Changes to an antibody Fv designed against YqfC

The target was the sporulation protein YqfC from Bacillota.

Target sequence: MGDIMLKDLRTYILENEFKINILIGKIDIVNYIEIDHFDDTKIMVRYEKGLVVIKGENLTISKLLNDELLILGKIKSFEFK

Starting Fv, numbered sequentially along each chain: VH: EVQLVESGGGLVQPGGSLRLSCAASGFTFSSYSMHWVRQATGKGLEWVSGINRDGYTYYPDSVKGRFTISRENAKNSLYLQMNSLRAGDTAVYYCARARRNSPHYRGAMDVWGQGTTVTVSS VL: DIQMTQSPSTLSASVGDRVTITCRASQSVFELLAWYQQKPGKAPKLLIYKADILESGVPSRFSGSGSGTEFTLTISSLQPDDFATYYCKQSLRGYTFGQGTKVEIK

Backbone model:
């Protein structure tokens, strides 16, 4: 019981944390609040503490779920606001 | 009661300028993205500008460089400065509030004003 | 730009009819699709967001479905208050409205 409850709490914390996973040619964003802006050179994603601005070329959204956003393209920069 | 009230419309000559205002009440204005949407007589709706909570602005190509959206959160007010006006800008201009209840829903416009009319003619 | 095409442009129907309006996107907009109702001389009113979620206060005879590129708005039993113009709108990349579907009394 204790191991199960601790594992559930840890899983809950990790599953709810805003994360950006940077991979070659793609970016996976988890637990974002909203997409403030999207075009082929810039994506602005809101999270609990602010806004992240992602700049690149040929940016597309490959997956859009309630809590996960997968971006493809040539990523140039990130800026946290 | 949540309300948006536009003002500042009128008759203006081509090449002229006009500033629209939208007064918001009944909600925490600073927490919402705000937009302008226009509609020419007998035509469909066209989005013309948006501004997020942090003041970042967005425009379609048709008005980029000519229109400037801004907000004064302390006054619960949204503005649209329109420069270099053309006959094709003649329309009713609506102020709209975007919903933020979903993590990835932007642009669901749940509150609209009644509009203000801009006529651009010689 | 993402183009939104509604079908039909005009629809004649009688009270009690089932009405179906379709909206097609030129590329996937996932579920970022809303439906608006507009009556002459009035501002649009939000009916449905996220393709299939009914806005509070909207009658249950309205429903939405679809994802990706094809979406439908259905009125299960048309009422006198439903004669209006309906617009779909995508909000993935900028905001693009469909050209509208006018629902007229037969």
């Amino acid at each position: 019981m204790g191991d199960i409850m601790l594992k559930d709490l840890r899983t809950y914390i990790l599953e709810n944390e805003f994360k950006i996973n940077i991979l070659i040619g793609k970016i996976d964003i988890v637990n974002y609040i909203e997409i403030d802006h999207f075009d082929d050179t810039k994506i602005m994603v809101r999270y609990e503490k602010g806004l992240v601005v992602i700049k690149g070329e040929n940016l597309t959204i490959s997956k859009l779920l309630n809590d996960e956003l997968l971006i493809l393209g040539k990523i140039k920069s990130f800026e946290f606001k | 009661e949540v309300q948006l009230v536009e003002s500042g419309g009128g008759l203006v000559q081509p090449g002229g300028s006009l500033r629209l205002s939208c007064a918001a009440s009944g909600f925490t204005f600073s927490s919402y993205s705000m937009h302008w949407v226009r509609q020419a007589t007998g035509k469909g709706l066209e989005w013309v500008s948006g501004i997020n909570r942090d003041g970042y602005t967005y425009y379609p190509d048709s008005v980029k460089g000519r229109f400037t959206i801004s907000r004064e959160n302390a006054k619960n007010s949204l503005y649209l400065q329109m420069n270099s006006l053309r006959a094709g800008d003649t329309a009713v201009y609506y102020c709209a509030r975007a919903r933020r209840n979903s993590p990835h829903y932007r642009g669901a416009m749940d509150v609209w004003g009644q509009g203000t009319t801009v006529t651009v003619s010689s | 730009d993402i183009q939104m095409t509604q079908s039909p442009s005009t629809l004649s129907a009688s009270v009690g009819d089932r009405v179906t309006i379709t909206c097609r996107a030129s590329q996937s907009v996932f579920e970022l699709l809303a439906w608006y109702q507009q009556k002459p001389g009035k501002a649009p009113k939000l009916l449905i967001y996220k393709a299939d979620i009914l806005e509070s206060g909207v009658p249950s005879r309205f429903s939405g479905s679809g994802s990706g590129t094809e979406f439908t708005l259905t009125i299960s039993s048309l009422q006198p208050d439903d004669f209006a113009t309906y617009y779909c709108k995508q909000s993935l990349r900028g905001y693009t409205f469909g050209q509208g579907t006018k629902v007229e009394i037969k």

All structures and binding effects were computed, and none was measured experimentally.

The first candidate combined heavy p.Ser33Val, p.Tyr58Ala and p.His104Ile and came out far behind the starting design in the prediction. Originally, heavy Tyr58 in CDR-H2 lay against target His37 and Met44, while heavy His104 in CDR-H3 touched target Leu64 and hydrogen-bonded to the Leu65 backbone. Heavy Ser33 in CDR-H1 had no steady contact. No reliable pose emerged, but losing an aromatic ring and a polar side chain plausibly contributed.

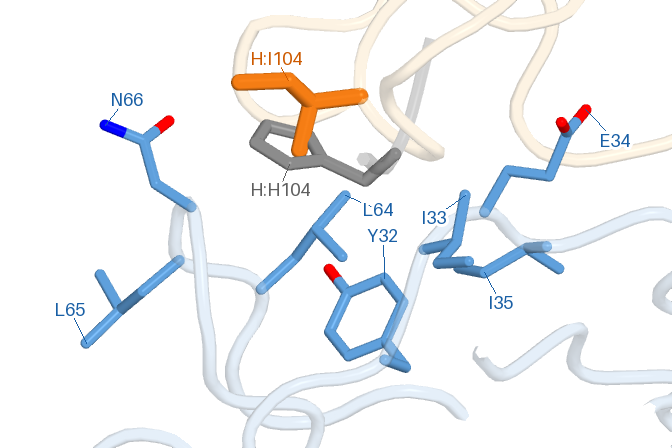
Heavy p.His104Ile is overlaid on the earlier pose near target Leu64, Leu65 and Asn66, with the old side chain gray, the new one orange and the target blue. Throughout, dashed lines are the polar contacts of just the one model drawn; only those that persist from model to model count as bonds in the text.

With heavy p.Ser102Asn and light p.Leu92Ile, predicted affinity fell. Heavy Ser102 in CDR-H3 had only grazed target Ile33 and Glu34, whereas light Leu92 in CDR-L3 rested on target Phe38. Isoleucine branches nearer the backbone and may have fitted less well, although the candidate could not be placed with confidence.

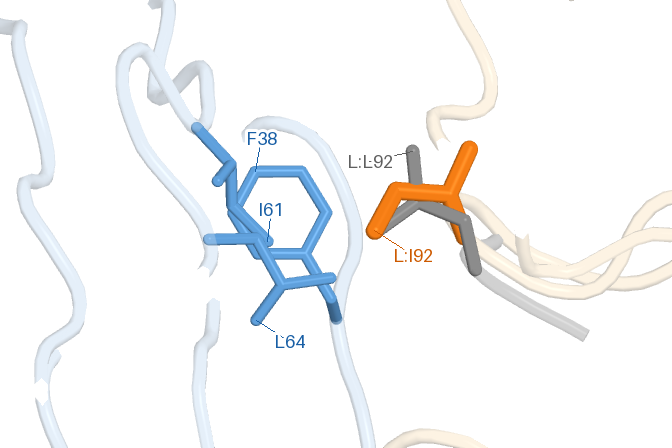
Light p.Leu92Ile is shown with target Phe38, Ile61 and Leu64.

Heavy p.Tyr56Arg and p.Tyr58Glu together were expected to hurt greatly. These CDR-H2 tyrosines had covered target Met44 and Leu51, and His37 and Met44, respectively. The new pose was uncertain, but charged side chains were probably poor partners for this largely nonpolar strand surface.

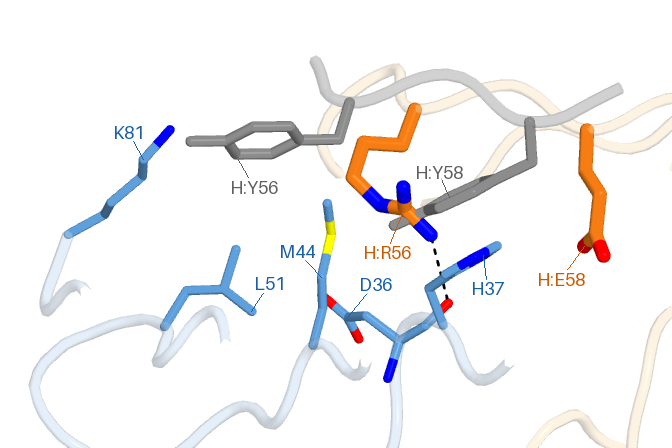
Heavy p.Tyr56Arg and p.Tyr58Glu are shown with target His37, Met44 and Leu51.

Pairing heavy p.Pro103Glu with light p.Arg93Asp lowered predicted affinity sharply. Heavy Pro103 in CDR-H3 had contacted target Tyr32 and Ile33. Light Arg93 in CDR-L3 had lain along target Phe38, Asp39 and Asp40, forming a salt bridge with Asp40. No dependable pose was found, and both new carboxylates may have been repelled by nearby target acids.

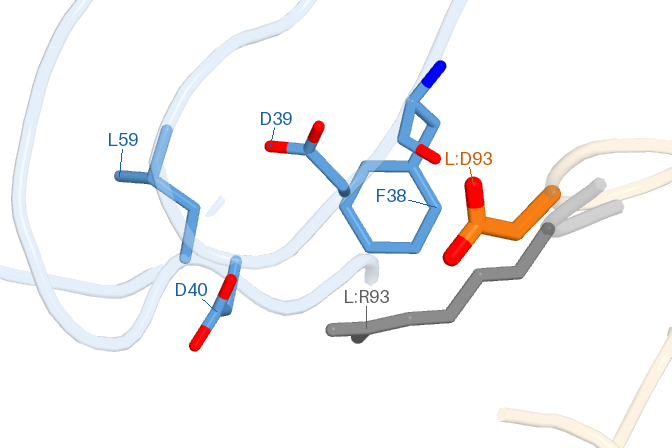
Light p.Arg93Asp is overlaid on the earlier pose beside target Phe38, Asp39 and Asp40.

A candidate with heavy p.Arg100Thr, p.Asn101Gly and p.Arg106Lys, all in CDR-H3, came out ahead in the prediction and became the running best. Heavy Thr100 hydrogen-bonded to target Glu34, which the arginine had only brushed. Heavy Gly101 lightly touched target Ile33 and Glu34, where the asparagine had made no steady contact. Heavy Lys106 still lay against target Ile35 but lacked the arginine's hydrogen bond to its backbone. Smaller residues may have let the loop settle against this strand, though no change was tested alone.

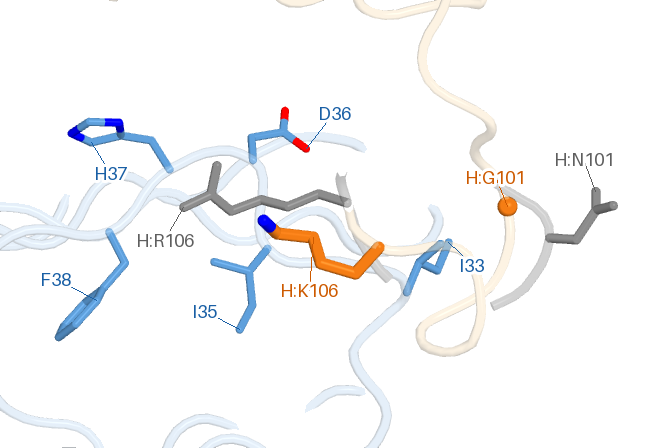
Heavy p.Arg106Lys and p.Asn101Gly are shown with target Ile33, Ile35 and Asp36.

Predicted affinity rose with heavy p.Tyr58Phe and light p.Arg93Lys, and both were carried forward. Heavy Phe58 kept the contacts with target His37 and Met44, suggesting that the hydroxyl was dispensable. Light Lys93 touched target Phe38 and Asp39, as did the arginine, which in the running best no longer bridged to Asp40. Elsewhere, heavy Arg53 in CDR-H2 gained a salt bridge with target Glu34. The unchanged local contacts did not explain the gain.

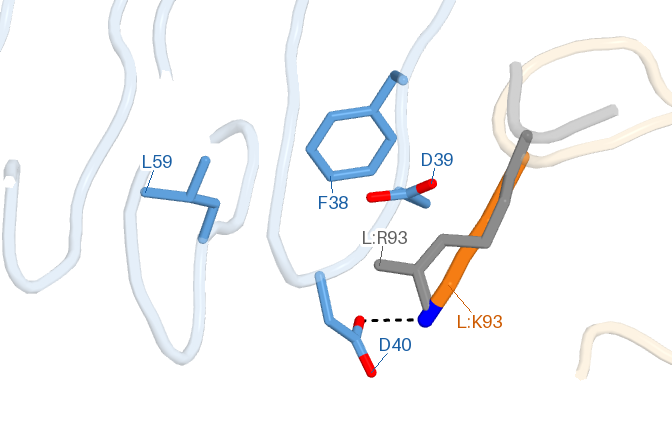
Light p.Arg93Lys is shown with target Phe38, Asp39 and Asp40.

Light p.Lys93Tyr with p.Gly94Lys came out far behind the running best in the prediction. Light Tyr93 kept target Phe38 but lost Asp39, and light Lys94 lost the glycine's faint contact with Phe38. Heavy Phe58, Thr100 and Pro103 also parted from target Met44, Glu34 and Ile33, respectively. Added bulk in CDR-L3 may therefore have disturbed the wider interface.

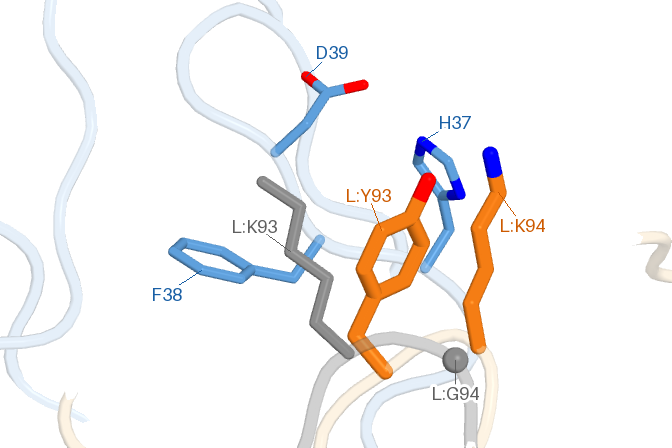
Light p.Lys93Tyr and p.Gly94Lys are shown near target His37, Phe38 and Asp39, with the old binder overlaid on the new pose.

Heavy p.Arg53Gln and p.Ser102Trp, combined with light p.Lys93Ile, caused a large fall in predicted affinity. Heavy Trp102 reached target Tyr32, Glu34, Ile35 and Leu64, far beyond the serine's light touch. However, heavy Gln53 lost the Glu34 salt bridge and the contact with target Arg46, and light Ile93 retained only target Phe38. The pose shifted, heavy Phe58 left target Met44, and hydrogen bonds from heavy Thr100 and the Gly101 backbone to Glu34 disappeared. The tryptophan's new contacts apparently did not offset these losses.

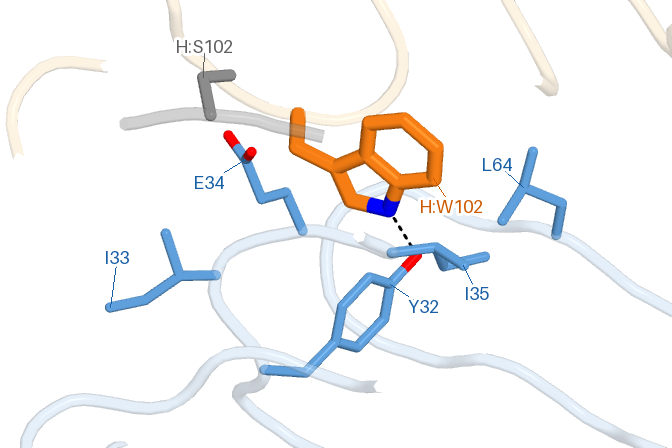
Heavy p.Ser102Trp is shown with target Tyr32, Glu34, Ile35 and Leu64.

Light p.Leu92Ile and p.Gly94Ser were together expected to hurt. Light Ile92 contacted target Ile61 instead of Phe38, while light Ser94 grazed Phe38 as the glycine had. Both candidates carrying this isoleucine had now fallen behind, consistent with a preference for leucine, although each included another change.

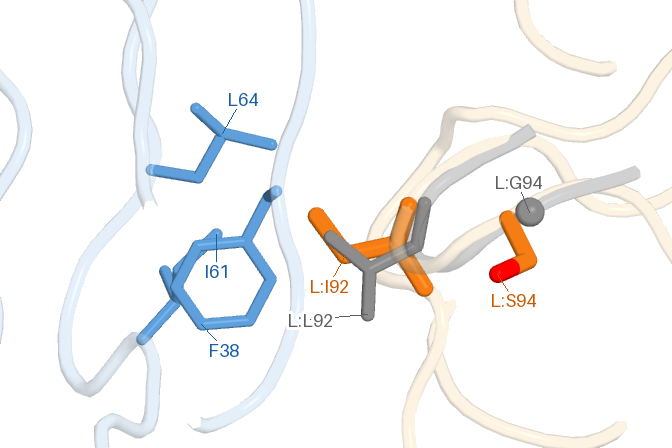
Light p.Leu92Ile and p.Gly94Ser are shown with target Phe38, Ile61 and Leu64.

Predicted affinity dropped steeply with heavy p.Tyr56Asp, heavy p.Gly101Leu and light p.Phe30Pro. Light Phe30 in CDR-L1 had spanned target Ile61, Ser62, Lys63 and Leu64, a stretch that proline could hardly cover. The other changes removed the ring over target Met44 and Leu51 and added bulk where the heavy Gly101 backbone bonded to target Glu34. Without a trustworthy pose, the cause remained open.

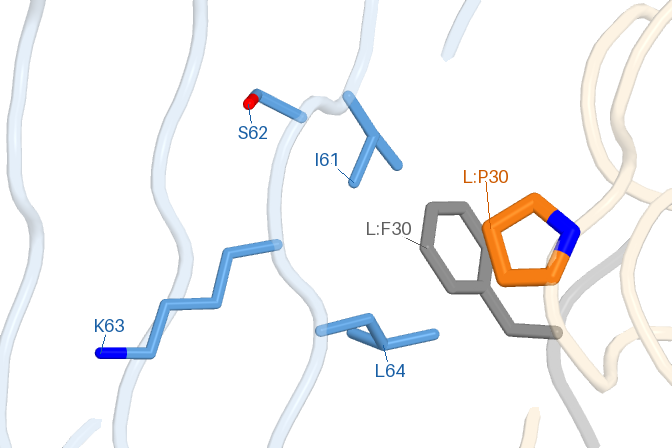
Light p.Phe30Pro is shown with target Ile61, Ser62, Lys63 and Leu64.

Heavy p.Arg53Leu and p.Pro103Ile were jointly expected to help, and this candidate became the running best. Heavy Leu53 stayed against target Arg46 without the arginine's like charge, though the Glu34 salt bridge was lost. Heavy Pro103 had touched target Tyr32, Ile33 and Asn66, whereas Ile103 nestled against Tyr32, Glu34, Ile35 and Leu64. It also formed a backbone-to-backbone hydrogen bond with target Ile33, and unlike proline it had an amide hydrogen to offer. Better packing and less repulsion may have outweighed the losses, which included the heavy Thr100 hydrogen bond to Glu34.

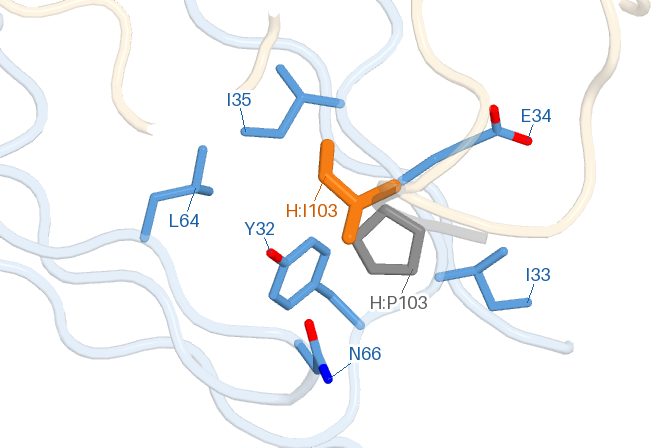
Heavy p.Pro103Ile is shown with target Tyr32, Ile33, Glu34, Ile35 and Leu64.

The candidate carrying heavy p.Asp54Ala and p.Phe58Tyr came out behind in the prediction. Heavy Asp54 in CDR-H2 had formed a salt bridge with target Arg46 despite lying near target Asp36, and alanine made no steady contact. Heavy Tyr58 touched target His37 but missed Met44. Because tyrosine had reached Met44 in the starting design, the lost salt bridge seemed the likelier cause.

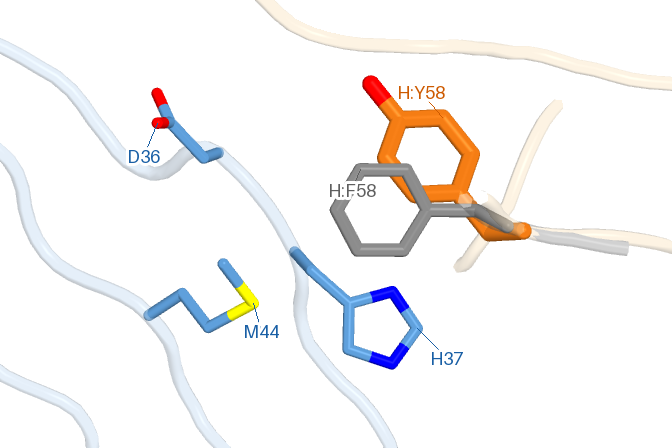
Heavy p.Phe58Tyr is shown with target Asp36, His37 and Met44.

Heavy p.Asp54Gly with p.Thr100Gly was expected to hurt severely, and no convincing pose was obtained. Heavy Thr100 had by then only skimmed target Glu34, but replacing heavy Asp54 again removed the partner of target Arg46. The glycines may also have loosened both loops.

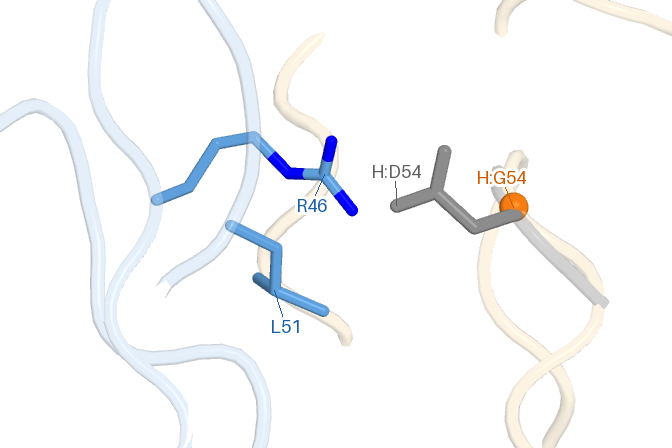
Heavy p.Asp54Gly is overlaid on the earlier pose near target Arg46 and Leu51.

Heavy p.Leu53Gly and p.Tyr56Gly left the candidate far behind in the prediction. Neither glycine maintained the former contacts with target Arg46, Met44 and Leu51. Heavy Asn52 also lost its hydrogen bond to target Asp36, and heavy Phe58 left Met44, suggesting that the removed side chains had helped seat CDR-H2.

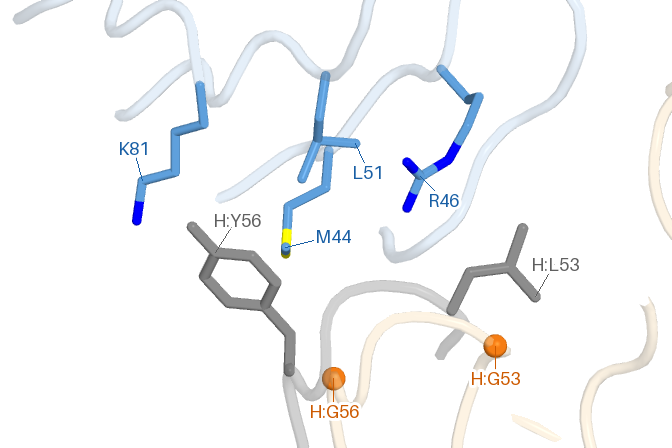
Heavy p.Tyr56Gly and p.Leu53Gly are shown with target Met44, Arg46 and Leu51.

With heavy p.Gly101Asn and p.Ser102Ala, predicted affinity fell markedly. Heavy Asn101 lacked the glycine's backbone hydrogen bond to target Glu34, while heavy Ala102 grazed target Ile33 and Glu34 as before. Heavy His104 also lost the hydrogen bond it had acquired to target Asn66. Glycine may have allowed a loop shape that larger residues disfavored.

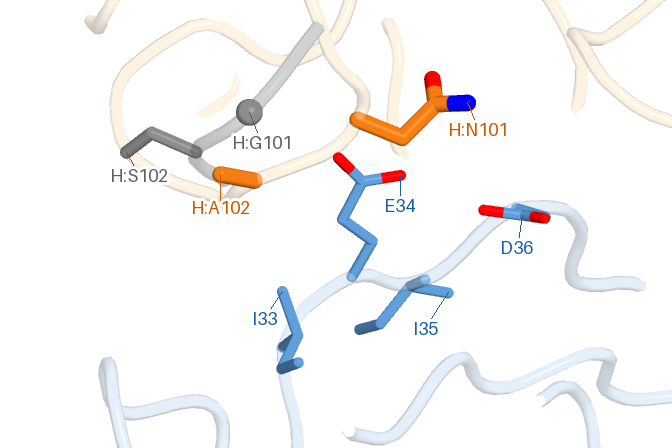
Heavy p.Gly101Asn and p.Ser102Ala are shown near target Ile33 and Glu34, with the old binder overlaid on the new pose.

The best design overall carried heavy p.Arg53Leu, p.Tyr58Phe, p.Arg100Thr, p.Asn101Gly, p.Pro103Ile and p.Arg106Lys, plus light p.Arg93Lys. It came out far ahead of the start in the prediction, with a confidently modelled interface.

Final sequence: VH: EVQLVESGGGLVQPGGSLRLSCAASGFTFSSYSMHWVRQATGKGLEWVSGINLDGYTFYPDSVKGRFTISRENAKNSLYLQMNSLRAGDTAVYYCARARTGSIHYKGAMDVWGQGTTVTVSS VL: DIQMTQSPSTLSASVGDRVTITCRASQSVFELLAWYQQKPGKAPKLLIYKADILESGVPSRFSGSGSGTEFTLTISSLQPDDFATYYCKQSLKGYTFGQGTKVEIK

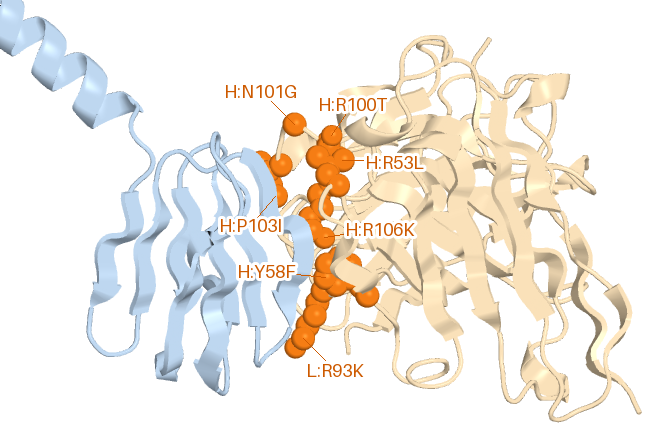
The final complex is shown with the target pale blue, the binder pale orange and side chains that differ from the start as orange spheres.

Although changes were only tested in groups, the predictions favored a consistent pattern. In CDR-H2, aromatic rings at heavy 56 and 58 covered target His37, Met44 and Leu51, and heavy Asn52 hydrogen-bonded to target Asp36. Target Arg46 was best met by an acid at heavy 54 and a nonpolar side chain at heavy 53. In CDR-H3, glycine at heavy 101 and isoleucine at heavy 103 supported backbone bonds to target Glu34 and Ile33, with heavy His104 on target Asn66 and heavy Lys106 on target Ile35. The light chain supplied Phe30 and Leu32 around target Leu64, Leu92 on target Phe38, and a positive side chain at 93 beside target Asp39. The predictions disfavored combinations that shrank or charged the aromatic residues, removed heavy Asp54, enlarged heavy 101 or 102 or light 94, or put acids at heavy 103 and light 93.